The target was JHE-like carboxylesterase 1 from Penaeus.

Target sequence: MVWIHGGAFLVGGAWEYGPLPLLTRDVVLVTLQYRLGTLGFLSTEDPALPGNLGLKDQTAALRWVRENIRDLGGDPDKVTVFGQGAGAASAHLQVLSPQAEGLFRRAILQSGNALSPWALRNDHRHTASVVGRVFNCSAAENTSTNNSSLSSPVDLNSTALVDCLRKIPFQQLVVIPSAFVKWLSVPQVMTPRVDGVFLRAHPASLLRSGLYNEVDLISGVTEVEGALAALATLGNPHLKKALLDDFASVAPALLGFEGEEEALQLARTVFGAYLPGAQVNEGTLRGLAQLISDGAYNVPNAEVLRLHCKRGRGRVFAYRLQHRGLVGATDLFNSSVGYMCRQIRLEIET

Starting minibinder: SHVVLPFPFFLNGGGGEVDAEFERQMKIDEEKVAKVKDPALRKRLKRILRKARKIHRRIKRARDNGDADPDVQVKIQVIAPDRN

Predicted structure:
């Protein structure tokens, strides 16, 4: 069962007591199902399919909450958005979008944000052309010209592609993202993108420039983010082989180096620092777990907290869950949350 | 007694199947509220049920009139508390 639906919203009371007491009180819980994978995030990078459809679904839900939640016992002036993993990245992208201005006051980011390696790509047009070939919605056929000189991916007829794909049964479209995966869930090709409307620039640029919605923020990670991925890799020969054989594509994607000129060399350097001899075995398991934890979770989380604290647009709180349990919204209830920013920092303990 | 009242709303798409799902859930919620012993709580919950039906009718009218945003497809589930 896919826990990729980390889109739960809380509507609650006074925020001076912090978000945790509100989560344990009489609150209206809103969950949503937005378009995912191919249906939500495929893009031709043009008006035919601009992308971010799943994020626009979430924003429409937030507007609906503002307009209707009072009739259902909620307070539209005290909306908290929260999610885990991709849901946390989505929540953070709503903070960064002018389309969501004034719709919520608080965000809770659990093991994910807009700087997470899986949160953003810039190659959606290439992905769309590959999907078109898989379903025989060829861009070359859809250009329908007698020209012999043009290369097919650059000459994609986006309108014809979209019209063709709309005829494909959704059951076939929803499995396509898995066909791109090489190792565990890497790469994620059906992601948000900078579209110039919903997301106007790269998240790091928006955060540095203070061009985001003023909200109070809680962001954190668990102690063991990479442990399950590392154990799964060591315990499954196919995953171990995939990580090693497809290293040039997997490692940059895992670490957020995709599209960098030196991406492969950077990935090799990082792996060498964490894994002695650059080998995946029982002796390097802890190193692999730490690499995944740092690269995919701890470093993006620390950077987001630093950038939010530097601009000072709302209060910023950090947590680190040290309890060895299932990760989820309920884990916040078993930890203390501390103020983060300036020279005074509080660590969260369990 | 804690009563949980989920309300499924669809902001575009689905047609008759969406309306049937909403009505099925509303019948379940109405049965739960009918079993609430506290008269004041039962009256409040009945008011919430009426508001939920009114919201659904507005969504259905917008869909039927072609006023729904064609670029939005989202299911919203609201879980109302039994105390307000």
């Amino acid at each position: 069962m896919v826990w990729i639906h980390g889109g739960a919203f809380l509507v609650g009371g006074a925020w001076e007591y912090g978000p945790l007491p509100l989560l344990t009180r009489d609150v209206v819980l809103v969950t949503l199902q937005y378009r995912l994978g191919t249906l939500g995030f495929l893009s031709t990078e043009d008006p035919a399919l601009p992308g971010n459809l799943g994020l626009k679904d979430q924003t429409a839900a937030l507007r609906w909450v503002r307009e209707n939640i009072r009739d259902l016992g909620g307070d539209p002036d005290k909306v908290t958005v929260f999610g885990q993993g991709a849901g946390a990245a989505s929540a953070h992208l709503q903070v960064l979008s002018p389309q969501a201005e004034g719709l919520f006051r608080r965000a809770i980011l659990q093991s994910g944000n807009a700087l997470s390696p899986w949160a953003l790509r810039n190659d959606h047009r290439h992905t769309a052309s590959v999907v078109g070939r898989v379903f025989n919605c060829s861009a070359a056929e859809n250009t329908s010209t007698n020209n012999s000189s043009l290369s097919s991916p650059v000459d994609l007829n986006s309108t014809a592609l979209v019209d063709c794909l709309r005829k494909i049964p959704f059951q076939q479209l929803v499995v396509i993202p898995s066909a791109f995966v090489k190792w565990l869930s890497v790469p994620q090709v059906m992601t948000p993108r900078v579209d110039g409307v919903f997301l106007r620039a790269h998240p790091a640029s928006l955060l540095r420039s203070g061009l985001y919605n003023e909200v109070d923020l809680i962001s954190g990670v668990t102690e063991v983010e990479g442990a399950l991925a590392a154990l799964a890799t060591l315990g499954n020969p196919h995953l171990k082989k995939a990580l090693l054989d497809d290293f040039a594509s997997v490692a940059p994607a895992l670490l957020g180096f995709e599209g960098e000129e030196e991406a492969l060399q950077l990935a090799r350097t990082v792996f060498g620092a964490y894994l002695p001899g650059a080998q995946v075995n029982e002796g390097t398991l802890r190193g692999l777990a730490q690499l995944i934890s740092d690269g995919a979770y701890n470093v993006p989380n620390a950077e987001v907290l630093r950038l939010h604290c530097k601009r000072g647009r709302g209060r910023v709180f950090a947590y680190r869950l040290q309890h060895r349990g299932l990760v989820g919204a309920t884990d916040l209830f078993n930890s203390s949350v501390g103020y983060m920013c300036r020279q005074i920092r509080l660590e969260i303990e369990t | 007694s804690h009563v949980v009242l989920p309300f499924p709303f669809f902001l575009n798409g689905g047609g008759g199947e969406v309306d049937a799902e909403f009505e099925r859930q509303m019948k379940i919620d109405e049965e739960k509220v009918a079993k609430v012993k506290d008269p004041a709580l039962r009256k409040r919950l009945k008011r919430i049920l009426r508001k939920a039906r009114k919201i659904h009718r507005r969504i259905k009218r917008a869909r039927d009139n072609g006023d729904a945003d064609p670029d939005v497809q989202v299911k919203i589930q609201v879980i109302a508390p039994d105390r307000n």

All structures and binding changes were computed, and none was confirmed by measurement.

The first step introduced p.Phe9Trp, p.Lys51His and p.Gln73Ile into the binder. Phe9 had packed against target Trp64 and Leu72, Lys51 against target Asp71, and Gln73 against target Arg35, while also hydrogen-bonding to Asp57. All told, the variant was predicted to bind much more weakly than the parent sequence, here the starting design. No reliable pose emerged, so the cause was unresolved.

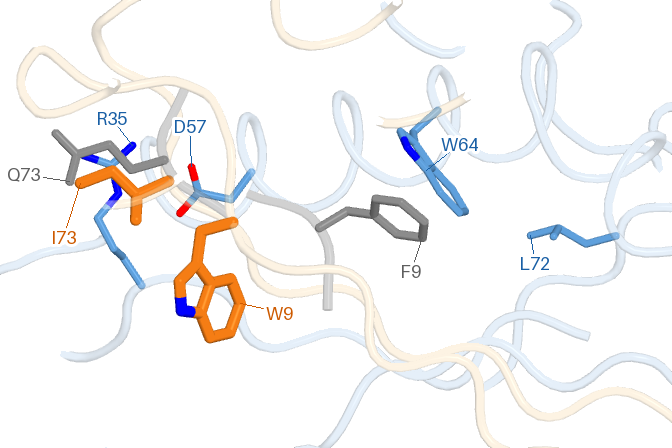
Binder p.Gln73Ile and p.Phe9Trp with target Arg35, Asp57, Trp64 and Leu72 (old side chains gray, new ones orange, target blue). Dashes in these pictures mark polar contacts in a single prediction; the text counts only contacts that most of the models share.

Step 2 made p.Ala52Val and p.Arg58His in the binder's second helix. Ala52 had grazed target Leu72, and Arg58 had hydrogen-bonded to target Asn68. Under these substitutions, predicted binding was far worse. Val52 remained peripheral, His58 was perhaps too short to reach Asn68, and binder Phe9 lost Leu72. New contacts from binder His2 evidently did not compensate.

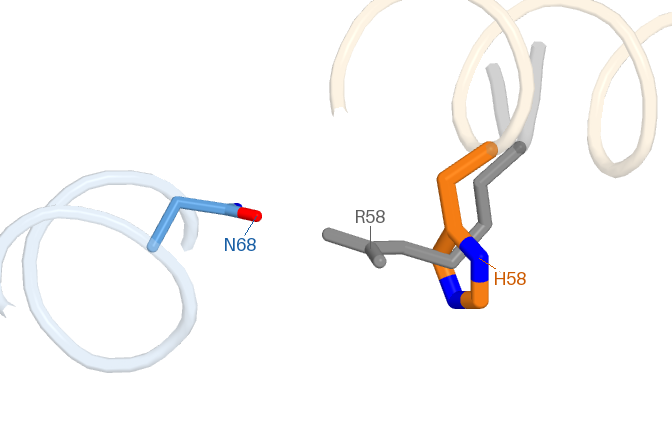
Binder p.Arg58His beside target Asn68.

Step 3 paired p.Ile55Val with p.Val74Lys. Helical Ile55 had contacted target Trp64, Asn68 and Leu72, and Val74, in the binder's second strand, had contacted target Asp57. The modelled interaction lost much of the parent sequence's strength. The binder could not be placed confidently, leaving no evidence that the lysine paired with Asp57.

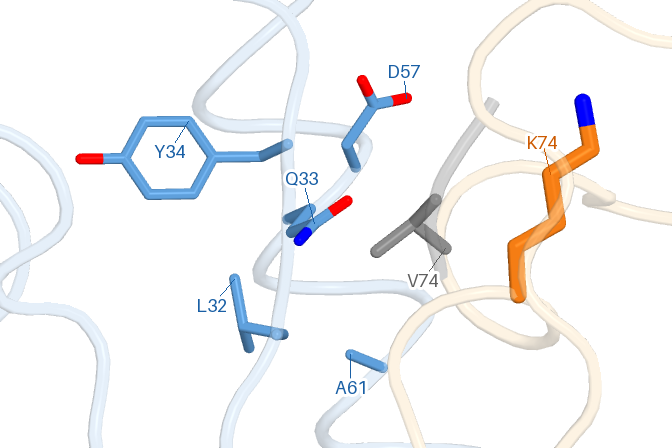
Binder p.Val74Lys, overlaid on the earlier pose, near target Tyr34, Asp57 and Ala61.

Step 4 tested p.Phe9Glu and p.Ile79Lys. Phe9 had covered target Trp64 and Leu72, while Ile79 had met target Leu29 through packing and backbone hydrogen bonding. Binding afterwards was predicted to be much weaker. No dependable pose was found, possibly because both charges faced hydrophobic surfaces.

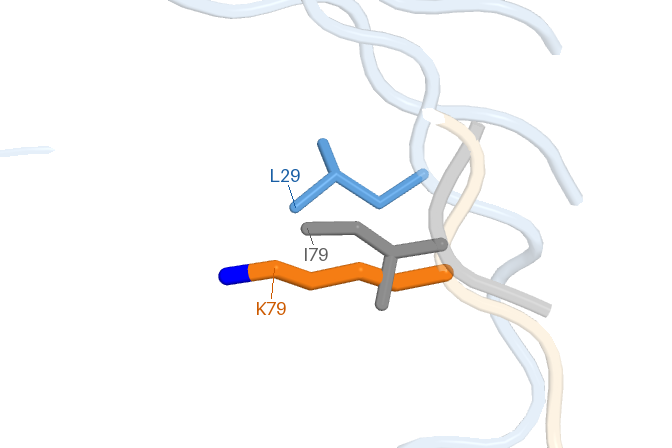
Binder p.Ile79Lys beside target Leu29.

Step 5 combined p.Phe7Tyr, p.Ile55Val and p.Gln73Asp. Phe7 had touched target Leu72, Ile55 target Trp64, Asn68 and Leu72, and Gln73 target Arg35 and Asp57. Overall, the variant was expected to bind far more weakly. Asp73 kept the old contacts, but neither Tyr7 nor Val55 held Leu72, suggesting that reduced hydrophobic cover contributed.

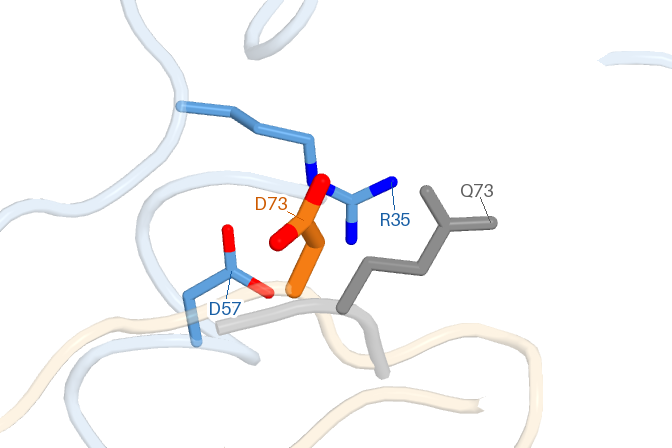
Binder p.Gln73Asp with target Arg35 and Asp57.

Step 6 introduced p.Lys51Tyr and p.Val78Leu. Lys51 had rested on target Asp71, and the strand residue Val78 on target Trp64, Ile69 and Leu72. Under this pair, computed binding was much worse, with no credible pose. The larger leucine may have crowded its site, although its effect was not isolated.

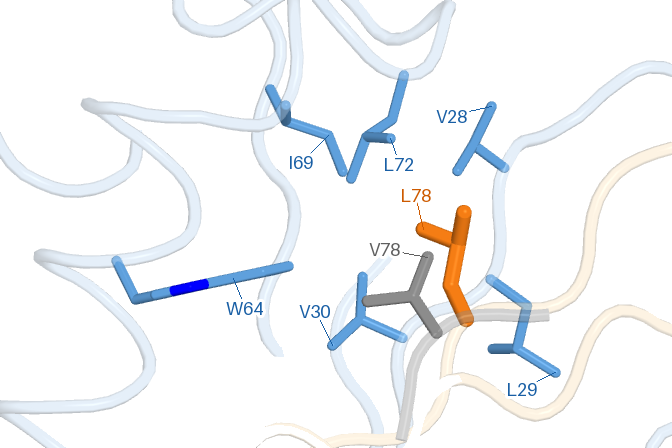
Binder p.Val78Leu among target Trp64, Ile69 and Leu72.

Step 7 made p.Ala52Ser and p.Ile55Gln. Ala52 had brushed target Leu72, and Ile55 had packed on it, Trp64 and Asn68. The predicted interaction lost strength against the parent sequence. Neither polar residue made a stable contact, and binder Phe9, Lys51 and Arg58 each lost one, suggesting that the helix needed a hydrophobic face here.

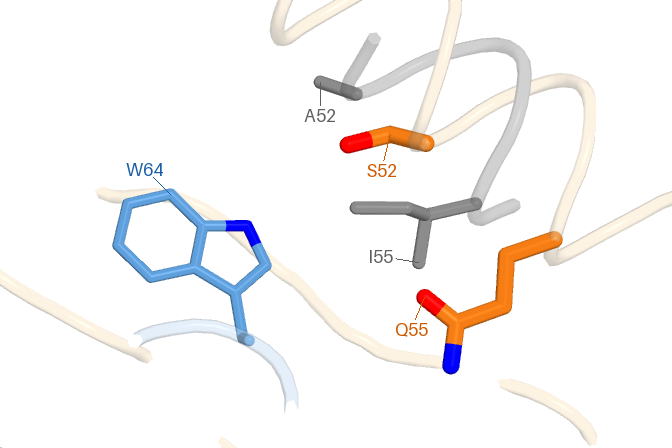
Binder p.Ile55Gln and p.Ala52Ser near target Trp64, with the old binder overlaid on the new pose.

Step 8 applied p.Val74Lys, p.Ile79Val and p.Pro81His along the second strand. The original residues had contacted target Asp57, Leu29, and Val27 with Val28, respectively. Binding after these substitutions was modelled as far weaker. Without a trustworthy pose, no single cause could be assigned.

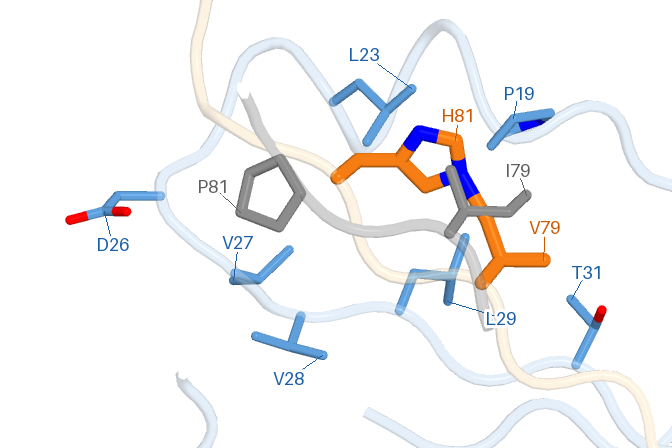
Binder p.Ile79Val and p.Pro81His near target Val27, Val28 and Leu29.

Step 9 tested p.Leu11Met and p.Ile48Lys. Leu11, in the first strand, had packed on target Trp64, and helical Ile48 on target Leu72. All told, the variant was predicted to bind about as well as the parent sequence, which was retained. Both contacts persisted, probably because methionine and the hydrocarbon stem of lysine supplied similar packing.

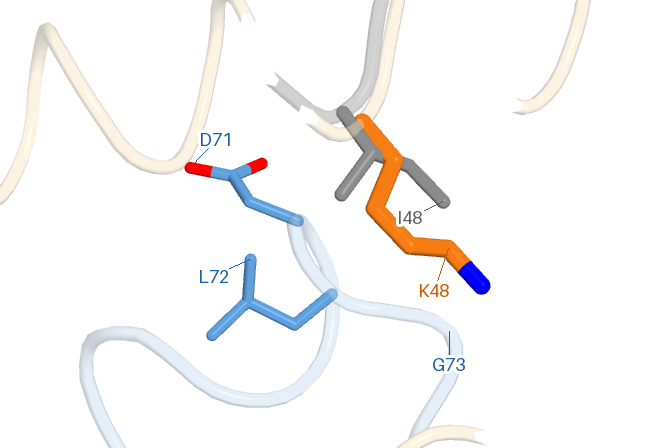
Binder p.Ile48Lys near target Asp71, Leu72 and Gly73.

Step 10 paired p.Phe9His with p.Ile79Leu, replacing residues that had lain against target Trp64 and Leu72, and against target Leu29, respectively. Under these substitutions, expected binding was far worse, and the pose was uncertain. Histidine's polarity or leucine's lower preference for strands could have contributed.

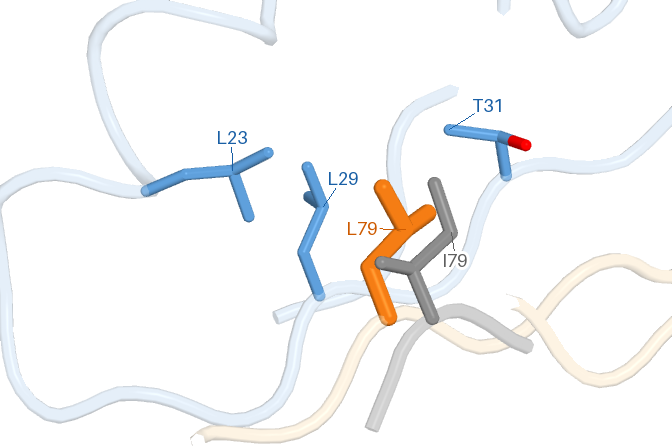
Binder p.Ile79Leu near target Leu23, Leu29 and Thr31.

Step 11 introduced p.Pro81Tyr and p.Asp82Ala near the end of the second strand. Pro81 had packed on target Val27 and Val28, whereas Asp82 had no persistent partner. The modelled interaction gained strength, and the variant became the parent sequence. Tyr81 packed on Val27 and formed a backbone hydrogen bond with it, while Ala82 grazed target Asp26. Replacing proline, which lacks an amide hydrogen, probably extended the strand pairing, and removing Asp82 may have eased repulsion from Asp26.

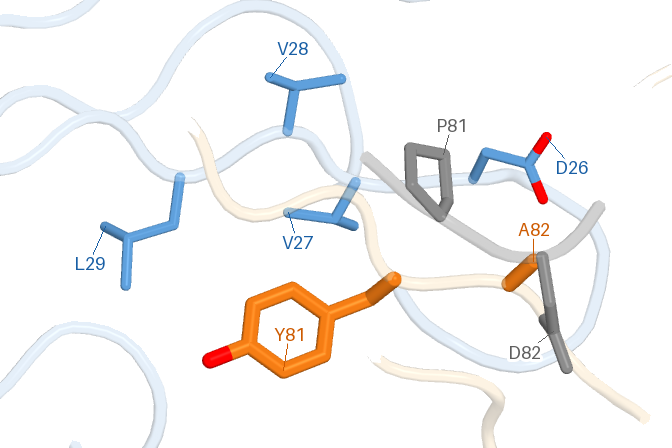
Binder p.Pro81Tyr and p.Asp82Ala beside target Asp26, Val27 and Val28.

Step 12 made p.Gln73Met and p.Tyr81Ile. Gln73, in a binder loop, had contacted target Arg35 and Asp57, and Tyr81 had paired with target Val27. Predicted binding afterwards was stronger, and both substitutions were carried forward. The contacts at both positions were unchanged and did not explain the gain, though isoleucine generally suits strands.

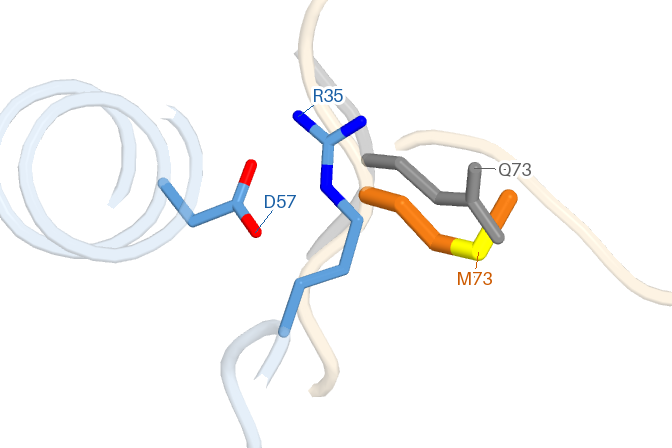
Binder p.Gln73Met with target Arg35 and Asp57.

Step 13 combined p.Arg44Asn, p.Ile48Val and p.Ile81Asp. In the parent sequence, Arg44 had formed a salt bridge with target Asp26, Ile48 had touched target Leu72, and Ile81 had paired with target Val27. Taken together, the variant was predicted to bind more weakly. Val48 kept its contact, but the salt bridge disappeared and Asp81 lost the backbone bond, only skimming the target. Either loss could have accounted for the decline.

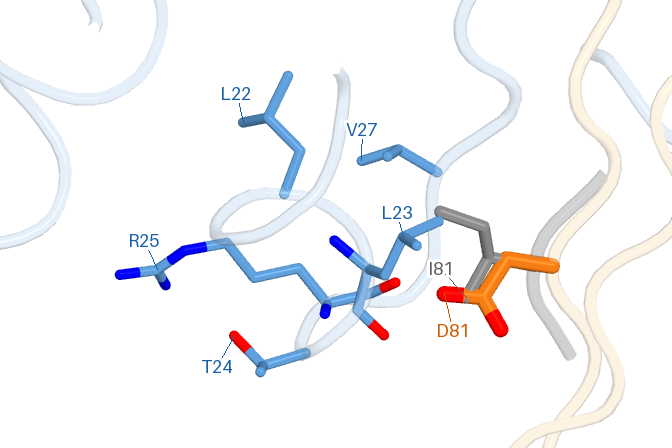
Binder p.Ile81Asp near target Leu23, Thr24, Arg25 and Val27.

Step 14 tested p.Phe9Gly, p.Ile55Tyr and p.Arg58Asn. Phe9 and Ile55 had shared target Trp64 and Leu72, while Ile55 and Arg58 had contacted target Asn68. Under these substitutions, computed binding was much worse. No reliable pose remained, plausibly because three contacts with one target helix were disturbed at once.

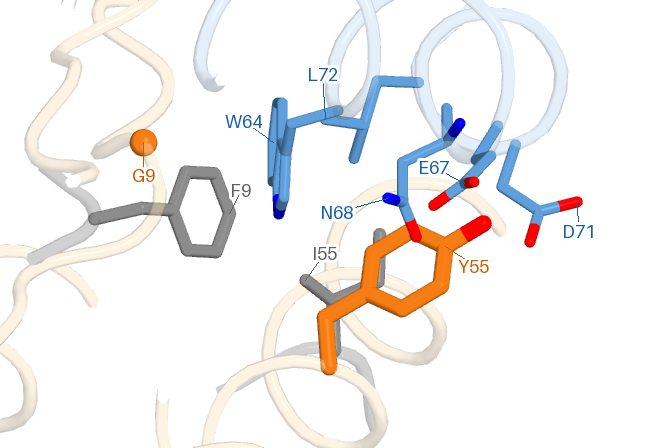
Binder p.Ile55Tyr and p.Phe9Gly, overlaid on the earlier pose, near target Trp64, Asn68 and Leu72.

Step 15 applied p.Phe9His, p.Lys51Leu and p.Ala82Ser. Phe9 had packed on target Trp64 and Leu72, Lys51 on target Asp71, and Ala82 lightly on target Asp26. The predicted interaction lost considerable strength against the parent sequence. His9 kept only Trp64, Leu51 touched Asp71 without offering an opposite charge, and Ser82 made no stable contact. Binder Ile48 also lost Leu72, again suggesting that covering this leucine mattered.

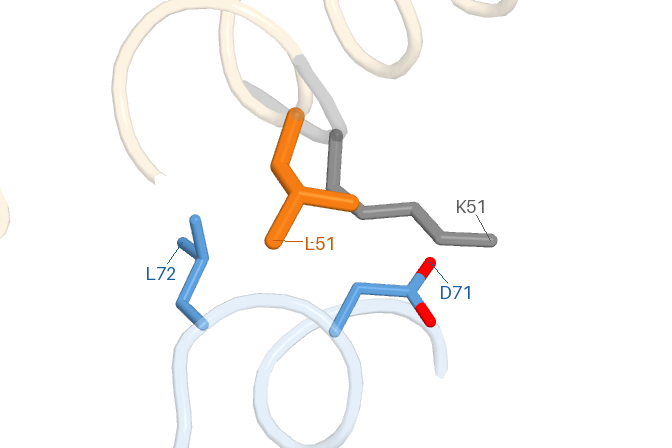
Binder p.Lys51Leu near target Asp71 and Leu72.

Step 16 introduced p.Gly13Met, p.Arg61Lys and p.Ala80Ile. Gly13 and Arg61 had no persistent target contacts, and Ala80, in the second strand, had grazed target Val27 and Leu72. Binding afterwards was predicted to be stronger, and all three were retained. Met13 and Lys61 stayed off the interface, whereas Ile80 packed on target Val28 and Leu72, and binder Phe7 gained contact with Leu72. Fuller hydrophobic packing was a likely reason, although no substitution was tested alone.

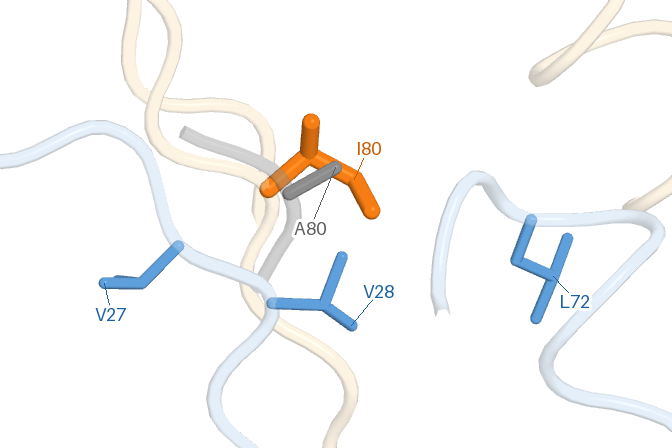
Binder p.Ala80Ile among target Val27, Val28 and Leu72.

This variant was the best overall, with a confidently modelled interface and far stronger predicted binding than the starting design. It carried p.Gly13Met, p.Arg61Lys, p.Gln73Met, p.Ala80Ile, p.Pro81Ile and p.Asp82Ala.

Final minibinder: SHVVLPFPFFLNMGGGEVDAEFERQMKIDEEKVAKVKDPALRKRLKRILRKARKIHRRIKKARDNGDADPDVMVKIQVIIIARN

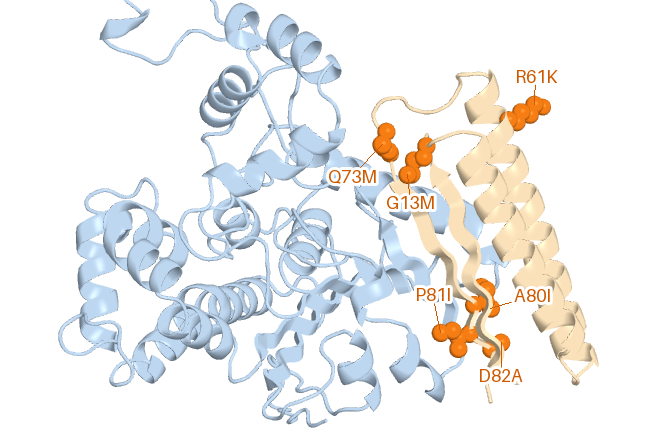
The final complex, with the target pale blue, the binder pale orange and side chains differing from the start as orange spheres.

The predictions favored a binder strand whose positions 75, 77, 79 and 81 paired through the backbone with target Gln33, Thr31, Leu29 and Val27, with isoleucine at 79 and 81. They also favored hydrophobic cover of target Trp64 and Leu72, shared among binder Phe7, Phe9, Leu11, Ile48, Ile55, Ile76, Val78 and Ile80, of which positions 11 and 48 appeared tolerant. At the edges, the best design placed Lys51 in a salt bridge with target Asp71, Arg58 in a hydrogen bond with Asn68, and Met73 against Arg35.

Because substitutions always came in groups, the individual preferences remained inferences. Within that limit, the predictions argued against replacing binder Phe9, Lys51, Ile55, Arg58 or Ile79, against lysine at 74, and against proline or aspartate at 81.